# Substitutions in a nanobody designed against a putative MmcQ-like protein

Target, a putative MmcQ-like protein: MMQSIDLHAVTFEHAGAKLGVAMTQPFGPGADVFKLRDKMFCMTMTYQGAPAVTLKCDPERSRFLRDIHPSIIPGYHMNKQHWITVTAGPGVDADLLRFLLDEAYTLIWQSLPKAQRPPLAPG

Starting nanobody: EVQLVESGGGLVQAGGSLRLSCVASGIGASLQYAAWYRQPPGNERDWVATIIMDDLKYADSVKGRFTVSRDNAKNTLYLQMNSLEPEDTATYYCWDFIPEIWGQGTLVTVSS

Predicted complex (target, then binder):
Amino acid sequence: MMQSIDLHAVTFEHAGAKLGVAMTQPFGPGADVFKLRDKMFCMTMTYQGAPAVTLKCDPERSRFLRDIHPSIIPGYHMNKQHWITVTAGPGVDADLLRFLLDEAYTLIWQSLPKAQRPPLAPG
Amino acid sequence: EVQLVESGGGLVQAGGSLRLSCVASGIGASLQYAAWYRQPPGNERDWVATIIMDDLKYADSVKGRFTVSRDNAKNTLYLQMNSLEPEDTATYYCWDFIPEIWGQGTLVTVSS
């Protein structure tokens, strides 16, 4: 029997530890938004009764991930801004989630003026 | 330029109903990840309701009385407010998460 990871706990630990990150609840209780310099890169939430995480994602990576993982579904994707929603399922483990969180943070980091970017942490 | 414009506010007697609209204009505004807030006179903005993709959430104080809906063809978010109470008096704001933007608000006054 495959055990589901705790998507929210992994996200709180990994995204919350990144430099310059603030956490707010603009959608009310039960949804936590993680921002770098006022720009979101991920959000923990409940979707259709189950824990989920919405992340900023590169469009090609989004397509690849969604082809492989039934539990990764499209989020917002307009004007070259792409988001995916991750739910528990086969192949979705903590290492994948941490990788996606790193990617989401980096996408926002790259969008900032160079003077506003926090130093990248080792790892 | 992205803009959100609320409308539909006004004066209503307790027990009455109003329907607020929030029209999004500009490239990128979709109201897919959106919320309603309200600011009672002399108080801070309070969260009222949320629509994230297909999921809806409501503050306990409005649950059962308020309903959020979205018309994608009109790029419009609605807040149907029924059984209004004087404590619902506030300026109501819509908020879109991506891009992050607030409307300018519409005033709702509920008289006893």

The site on the target combines a loop running from Q25 to A31 with strands that carry methionines (M40, M43, M45), aromatic residues (Y47, Y76, W83) and the charged K35. Both chains are numbered sequentially, without an antibody scheme. All structures and outcomes here are computed predictions, untested by experiment.

Each trial alters the template, meaning the best design so far.

## 1. I98F

Binder I98, in CDR3, rests against target Y76 and W83. Does I98F hurt predicted binding?

No, it is predicted to help, and it joins the template. F98 keeps both contacts and adds target M40. Its larger ring probably fills this hydrophobic patch more fully.

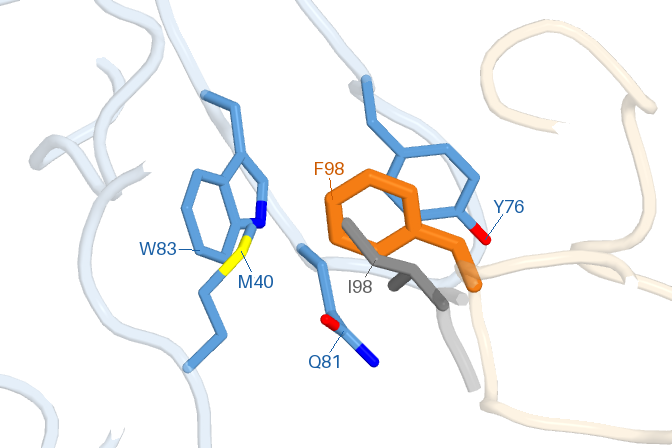
I98F beside target M40, Y76, Q81 and W83, with the old side chain gray, the new one orange and target residues blue. In every panel, a dashed line is a polar contact in that particular model; only those that persist from model to model count as bonds in the text.

## 2. K57N and F97L

Binder K57, in CDR2, hydrogen-bonds to the backbone of target P29, while F97, in CDR3, touches target F27, V33 and M40. Is weaker binding predicted after K57N and F97L?

No, better binding is expected, and both carry forward. N57 only grazes target P29, and L97 trades target V33 for M43. Leucine may fit better among the methionines, though neither substitution is tested alone.

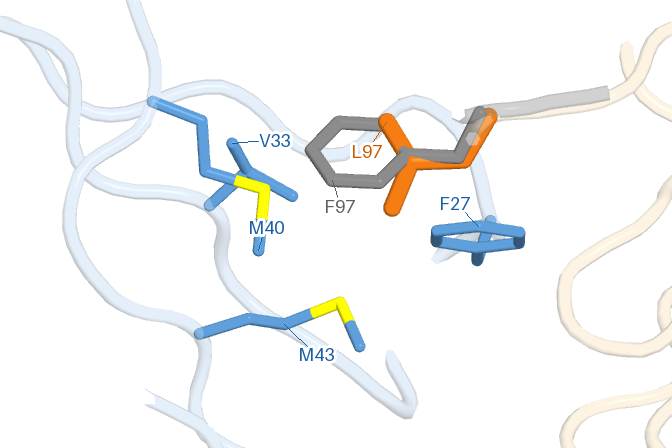
F97L with target F27, V33, M40 and M43.

## 3. A34V and N57R

Binder A34, in CDR1, brushes target F27, as N57 does target P29. A34V with N57R: keep or toss?

Either, since predicted binding is about the same, so the template stays. V34 remains peripheral, while R57 hydrogen-bonds to target T46 and the backbone of P29 and G30. These extra bonds bring no evident gain.

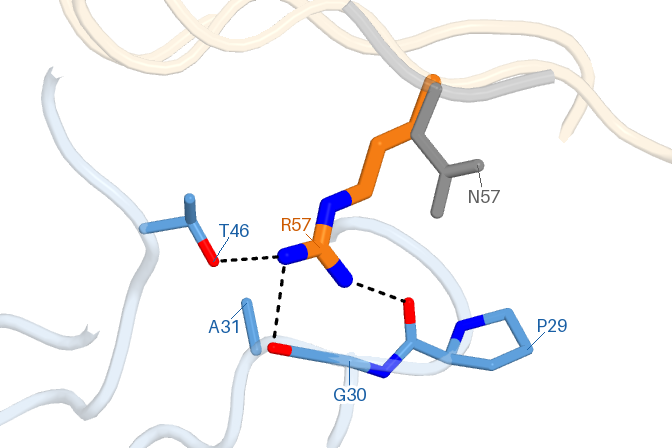
N57R with target P29, G30, A31 and T46.

## 4. T50R and M53V

In CDR2, T50 touches target F27 and hydrogen-bonds to its backbone, and M53 lies against target Y47. Is the nanobody predicted to be a worse binder after T50R and M53V?

No, it is predicted to bind better, and both enter the template. R50 keeps the threonine's contacts and also bonds to the backbone of target P29. V53 still meets target Y47, and binder D54 gains a bond to the backbone of target Q48. Arginine's reach plausibly suits the loop's carbonyls, but the gain belongs to the pair.

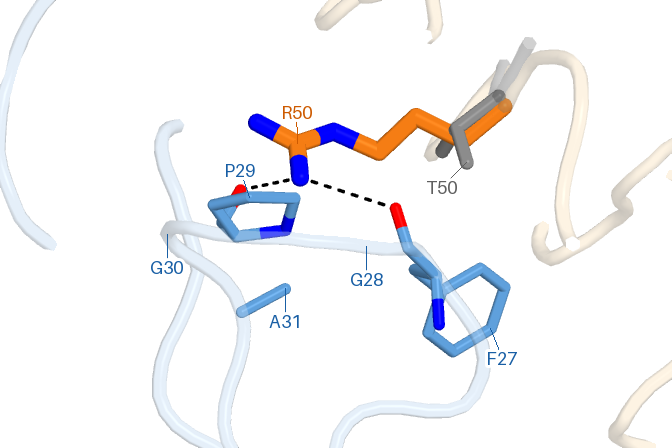
T50R with target F27, G28, P29, G30 and A31.

## 5. E100L

Binder E100, in CDR3, forms a salt bridge with target K35. Would skipping E100L mean missing a binder predicted to be better?

No, predicted binding falls sharply. L100 finds no lasting contact, and binder G28 and F98 lose target Y76. The charge pair likely helps hold this side of the interface in place.

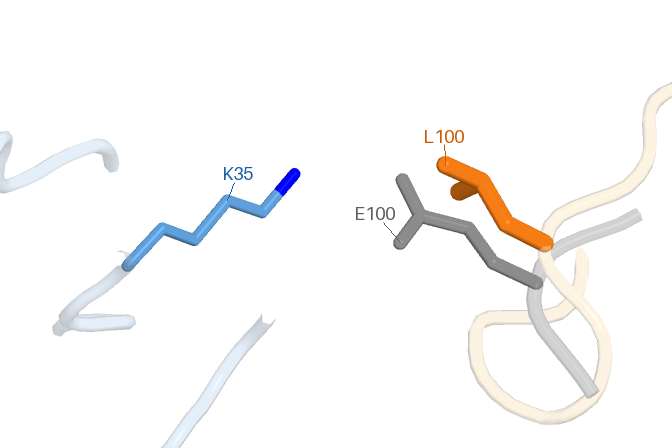
E100L with target K35.

## 6. G28A and I52A

Binder G28, in CDR1, makes a backbone hydrogen bond to target Y76, and I52, in CDR2, sits against target F27 and M45. Do G28A and I52A improve or worsen modelled binding?

They worsen it greatly in the prediction. A28 loses the bond, and A52 scarcely reaches target M45 and T46. Shortening the isoleucine may leave a hydrophobic gap, although either substitution could contribute.

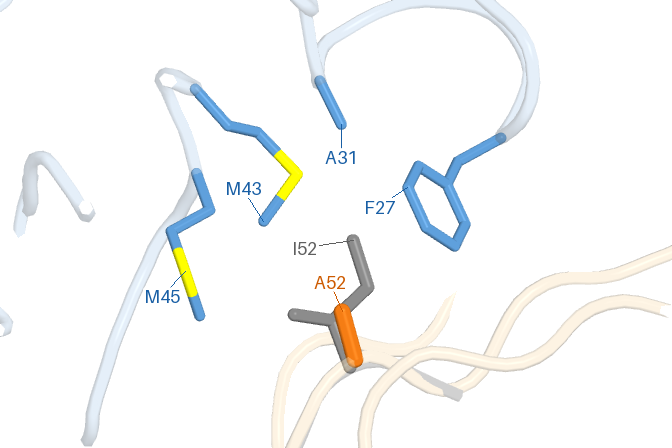
I52A with target F27, A31, M43 and M45.

## 7. G28S and F98I

Binder G28 bonds to target Y76, and F98 nestles among target M40, Y76 and W83. Do G28S and F98I hurt predicted binding?

Yes, modelled binding suffers. Both new residues keep those partners, so lost contacts do not explain it. Trial 1 suggests that isoleucine fills the patch less well.

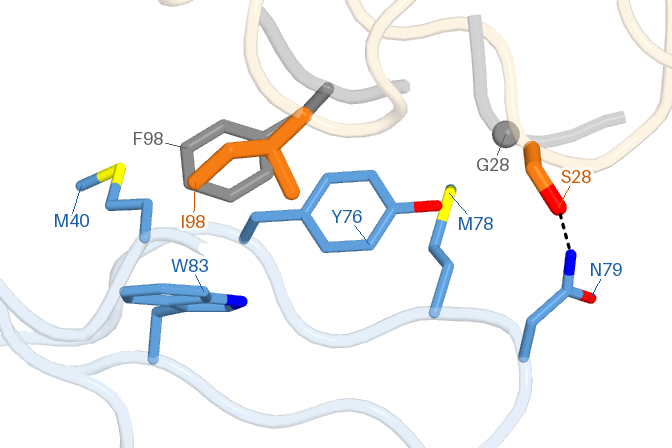
F98I and G28S with target M40, Y76, M78, N79 and W83.

## 8. G28Q and F98Q

Binder G28 and F98 both engage target Y76, with F98 also covering target M40 and W83. Is the variant with G28Q and F98Q expected to bind less well than the template?

Yes, its predicted binding is far weaker. Q28 has no stable partner, and Q98 only skims target M40, H77 and M78. A polar amide is probably a poor replacement for the ring, though its effect is not isolated.

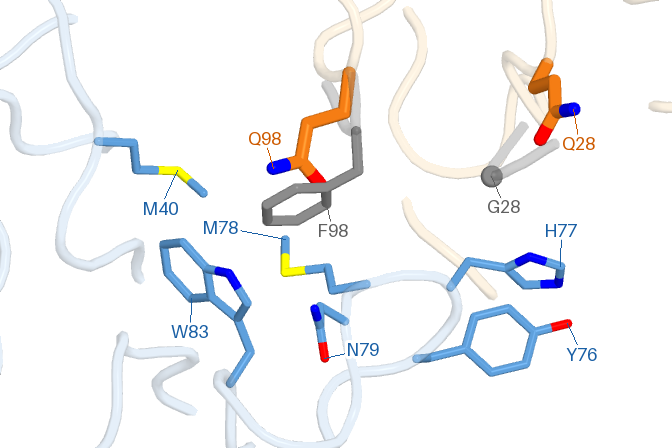
F98Q and G28Q with target M40, Y76, H77, M78, N79 and W83.

## 9. R50H and I52M

Binder R50 bonds to the backbone of target F27 and P29, and I52 touches target F27 and M45. R50H with I52M: keep or toss?

Toss, as computed binding is much worse. H50 loses the bond to target P29, while M52 adds target A31 and M43. The lost bond or methionine's flexibility may outweigh the wider contact.

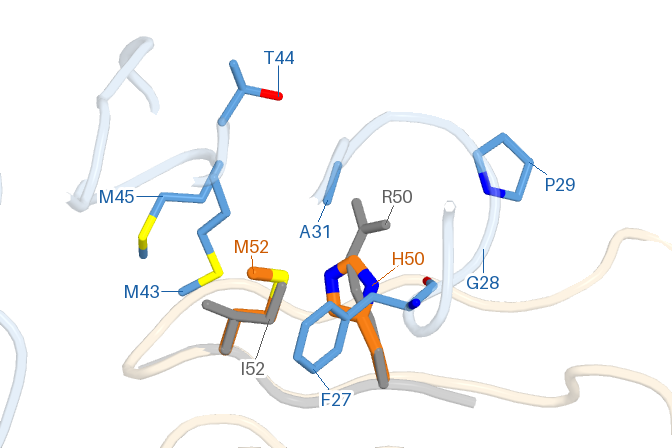
I52M and R50H with target F27, G28, P29, A31, M43, T44 and M45.

## 10. A35S and L97F

Binder A35, in CDR1, lightly contacts target P26 and F27, and L97 leans on target F27 and M40. Is the nanobody expected to be a worse binder after A35S and L97F?

Yes, it is predicted to bind worse. S35 hydrogen-bonds to the backbone of target P26, and F97 keeps the leucine's partners. A preference for leucine would fit trial 2, but both comparisons include a second substitution.

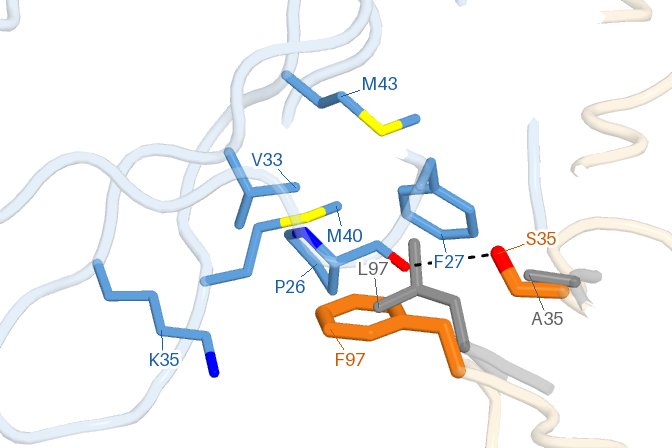
L97F and A35S with target P26, F27, V33, K35, M40 and M43.

## 11. G28L

Binder G28 holds target Y76 through a backbone hydrogen bond. Would passing over G28L mean missing a gain in computed binding?

No, predicted binding is about the same, and the template stands. L28 keeps the bond and touches target N79. Glycine thus seems dispensable, which casts suspicion on the accompanying substitutions in trials 6 to 8.

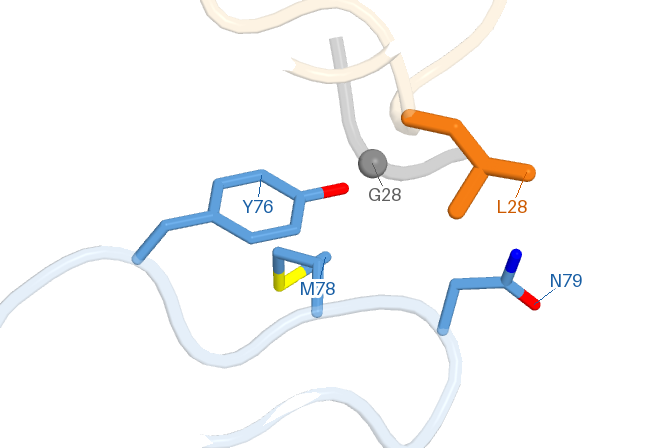
G28L with target Y76, M78 and N79.

## 12. Y33D and A34M

In CDR1, Y33 lies across target F27, M43 and M45, while A34 hardly reaches target F27. Do Y33D and A34M improve or worsen computed binding?

They are predicted to worsen it severely. D33 keeps target F27 and bonds to target H77 but loses both methionines, and M34 stays marginal. A short, charged side chain probably suits this nonpolar surface badly, though M34 could also disturb the fold.

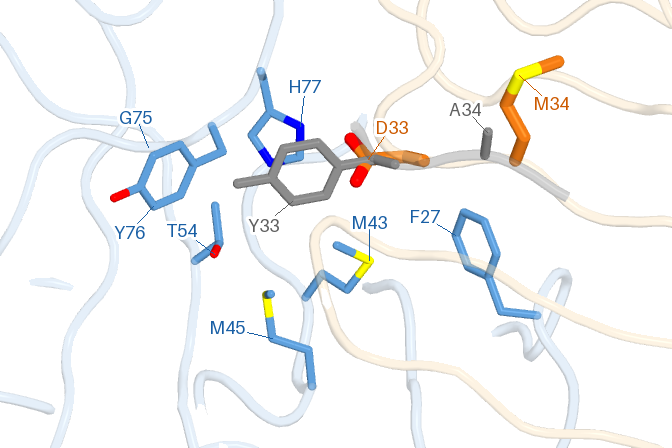
Y33D and A34M with target F27, M43, M45, T54, G75, Y76 and H77.

## 13. D54Q and F98Y

Binder D54, in CDR2, touches target Y47 and bonds to the backbone of target Q48, while F98 covers target M40, Y76 and W83. Do D54Q and F98Y hurt modelled binding?

Yes, predicted binding suffers. Q54 disengages, and Y98 leaves the patch for target M78. Either loss could account for the decline.

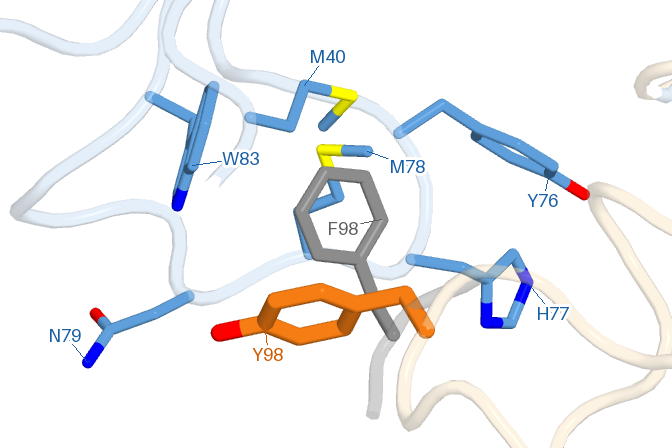
F98Y with target M40, Y76, H77, M78, N79 and W83.

## 14. L97H and F98A

Together, binder L97 and F98 span target F27, M40, Y76 and W83. Is the variant with L97H and F98A expected to bind less well than the template?

Yes, its predicted binding is weaker. H97 retains target F27 and M40, but A98 makes no consistent contact. Losing the ring is a likely cause, and histidine's polarity may add to it.

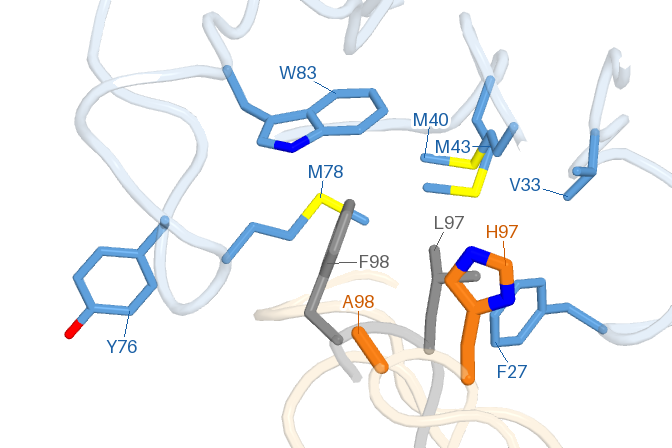
L97H and F98A with target F27, V33, M40, M43, Y76, M78 and W83.

## 15. A34S and F98Y

Binder A34 grazes target F27, and F98 sits against target M40, Y76 and W83. A34S with F98Y: keep or toss?

Toss, since modelled binding drops steeply. S34 remains peripheral, while Y98 touches target M40 and M78 but neither aromatic. As in trial 13, binder G28 also loses its bond to target Y76. The added hydroxyl may displace the ring, though F98Y is never tested alone.

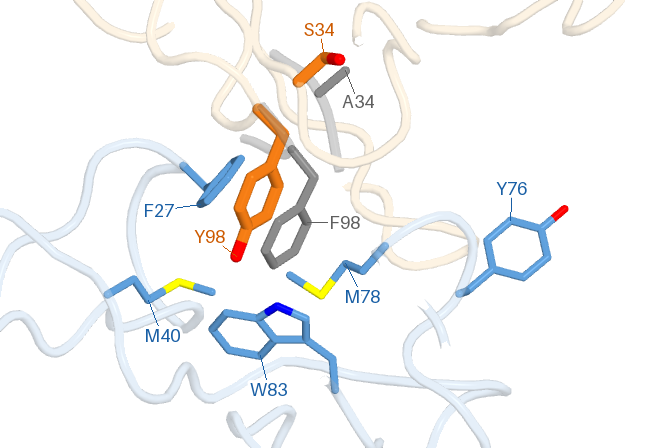
F98Y and A34S with target F27, M40, Y76, M78 and W83.

## 16. N57R

Binder N57 makes only glancing contact with target P29. Is the nanobody expected to be a worse binder after N57R alone?

No, it is predicted to bind about the same, and the template is unchanged. R57 bonds to the backbone of target P29. As in trial 3, bonding here may merely repay the cost of displacing water and ordering a long side chain.

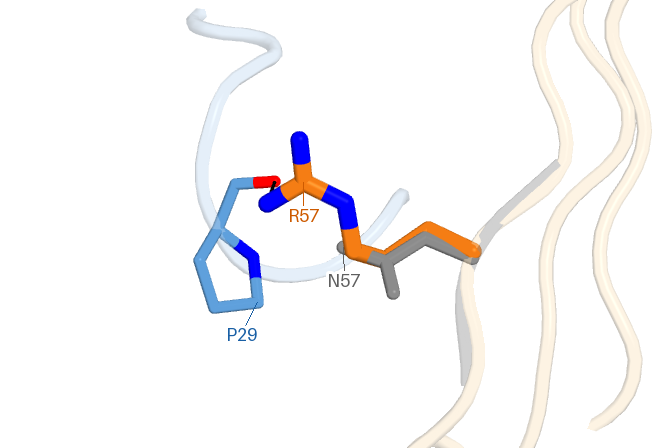
N57R with target P29.

## 17. W95I

Binder W95, in CDR3, presses against target P26 and F27. Would leaving out W95I mean missing a binder predicted to be better?

No, predicted binding declines. I95 hardly reaches either residue, and binder Y33 loses target F27. The broad indole probably helps enclose the target's loop.

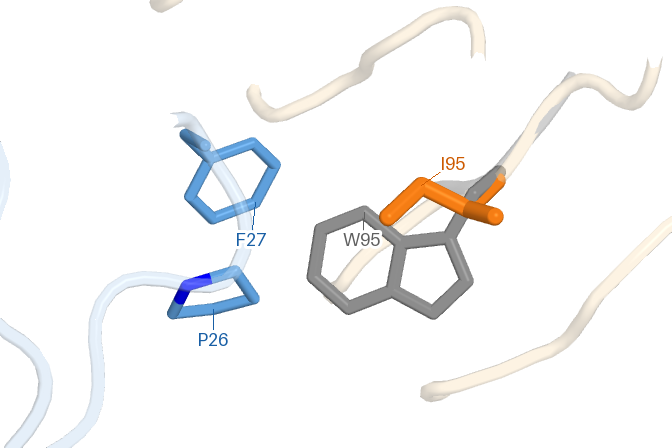
W95I with target P26 and F27.

## The final design and what the target wants

The best design is the template from trial 4. It carries T50R, M53V, K57N, F97L and I98F, has a confidently modelled interface, and is predicted to bind far better than the start.

Final nanobody: EVQLVESGGGLVQAGGSLRLSCVASGIGASLQYAAWYRQPPGNERDWVARIIVDDLNYADSVKGRFTVSRDNAKNTLYLQMNSLEPEDTATYYCWDLFPEIWGQGTLVTVSS

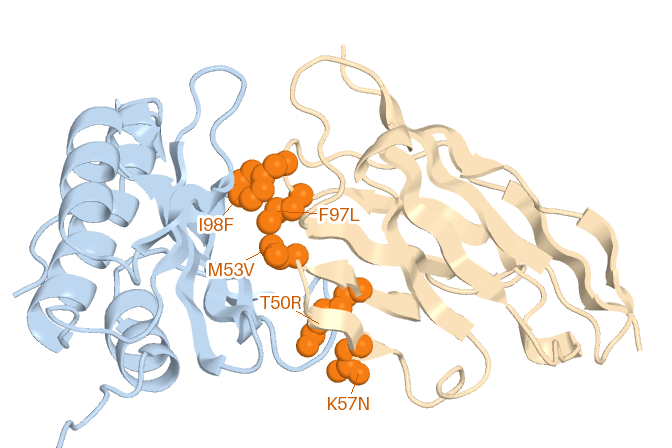
The final complex, with the target pale blue, the binder pale orange and side chains that differ from the start as orange spheres.

The predictions favor a binder that surrounds target F27 and the nearby methionines with aromatic and aliphatic side chains, here Y33, W47, I52, W95 and L97. Against target M40, Y76 and W83 they favor phenylalanine at binder position 98, the only gain traced to a single substitution.

Around this core, they favor an acidic residue at binder position 100 to pair with target K35, and hydrogen bonds to the target's backbone from binder Y37, W47, D54 and the long R50. Binder position 28 tolerates leucine with its backbone bond intact, while extra bonds from position 57 bring no predicted benefit.

The predictions argue against removing the salt bridge or shrinking binder W95. Less directly, through paired substitutions, they disfavor a small or polar residue at binder position 98 (tyrosine included), aspartate at 33, histidine at 50, and alanine or methionine at 52.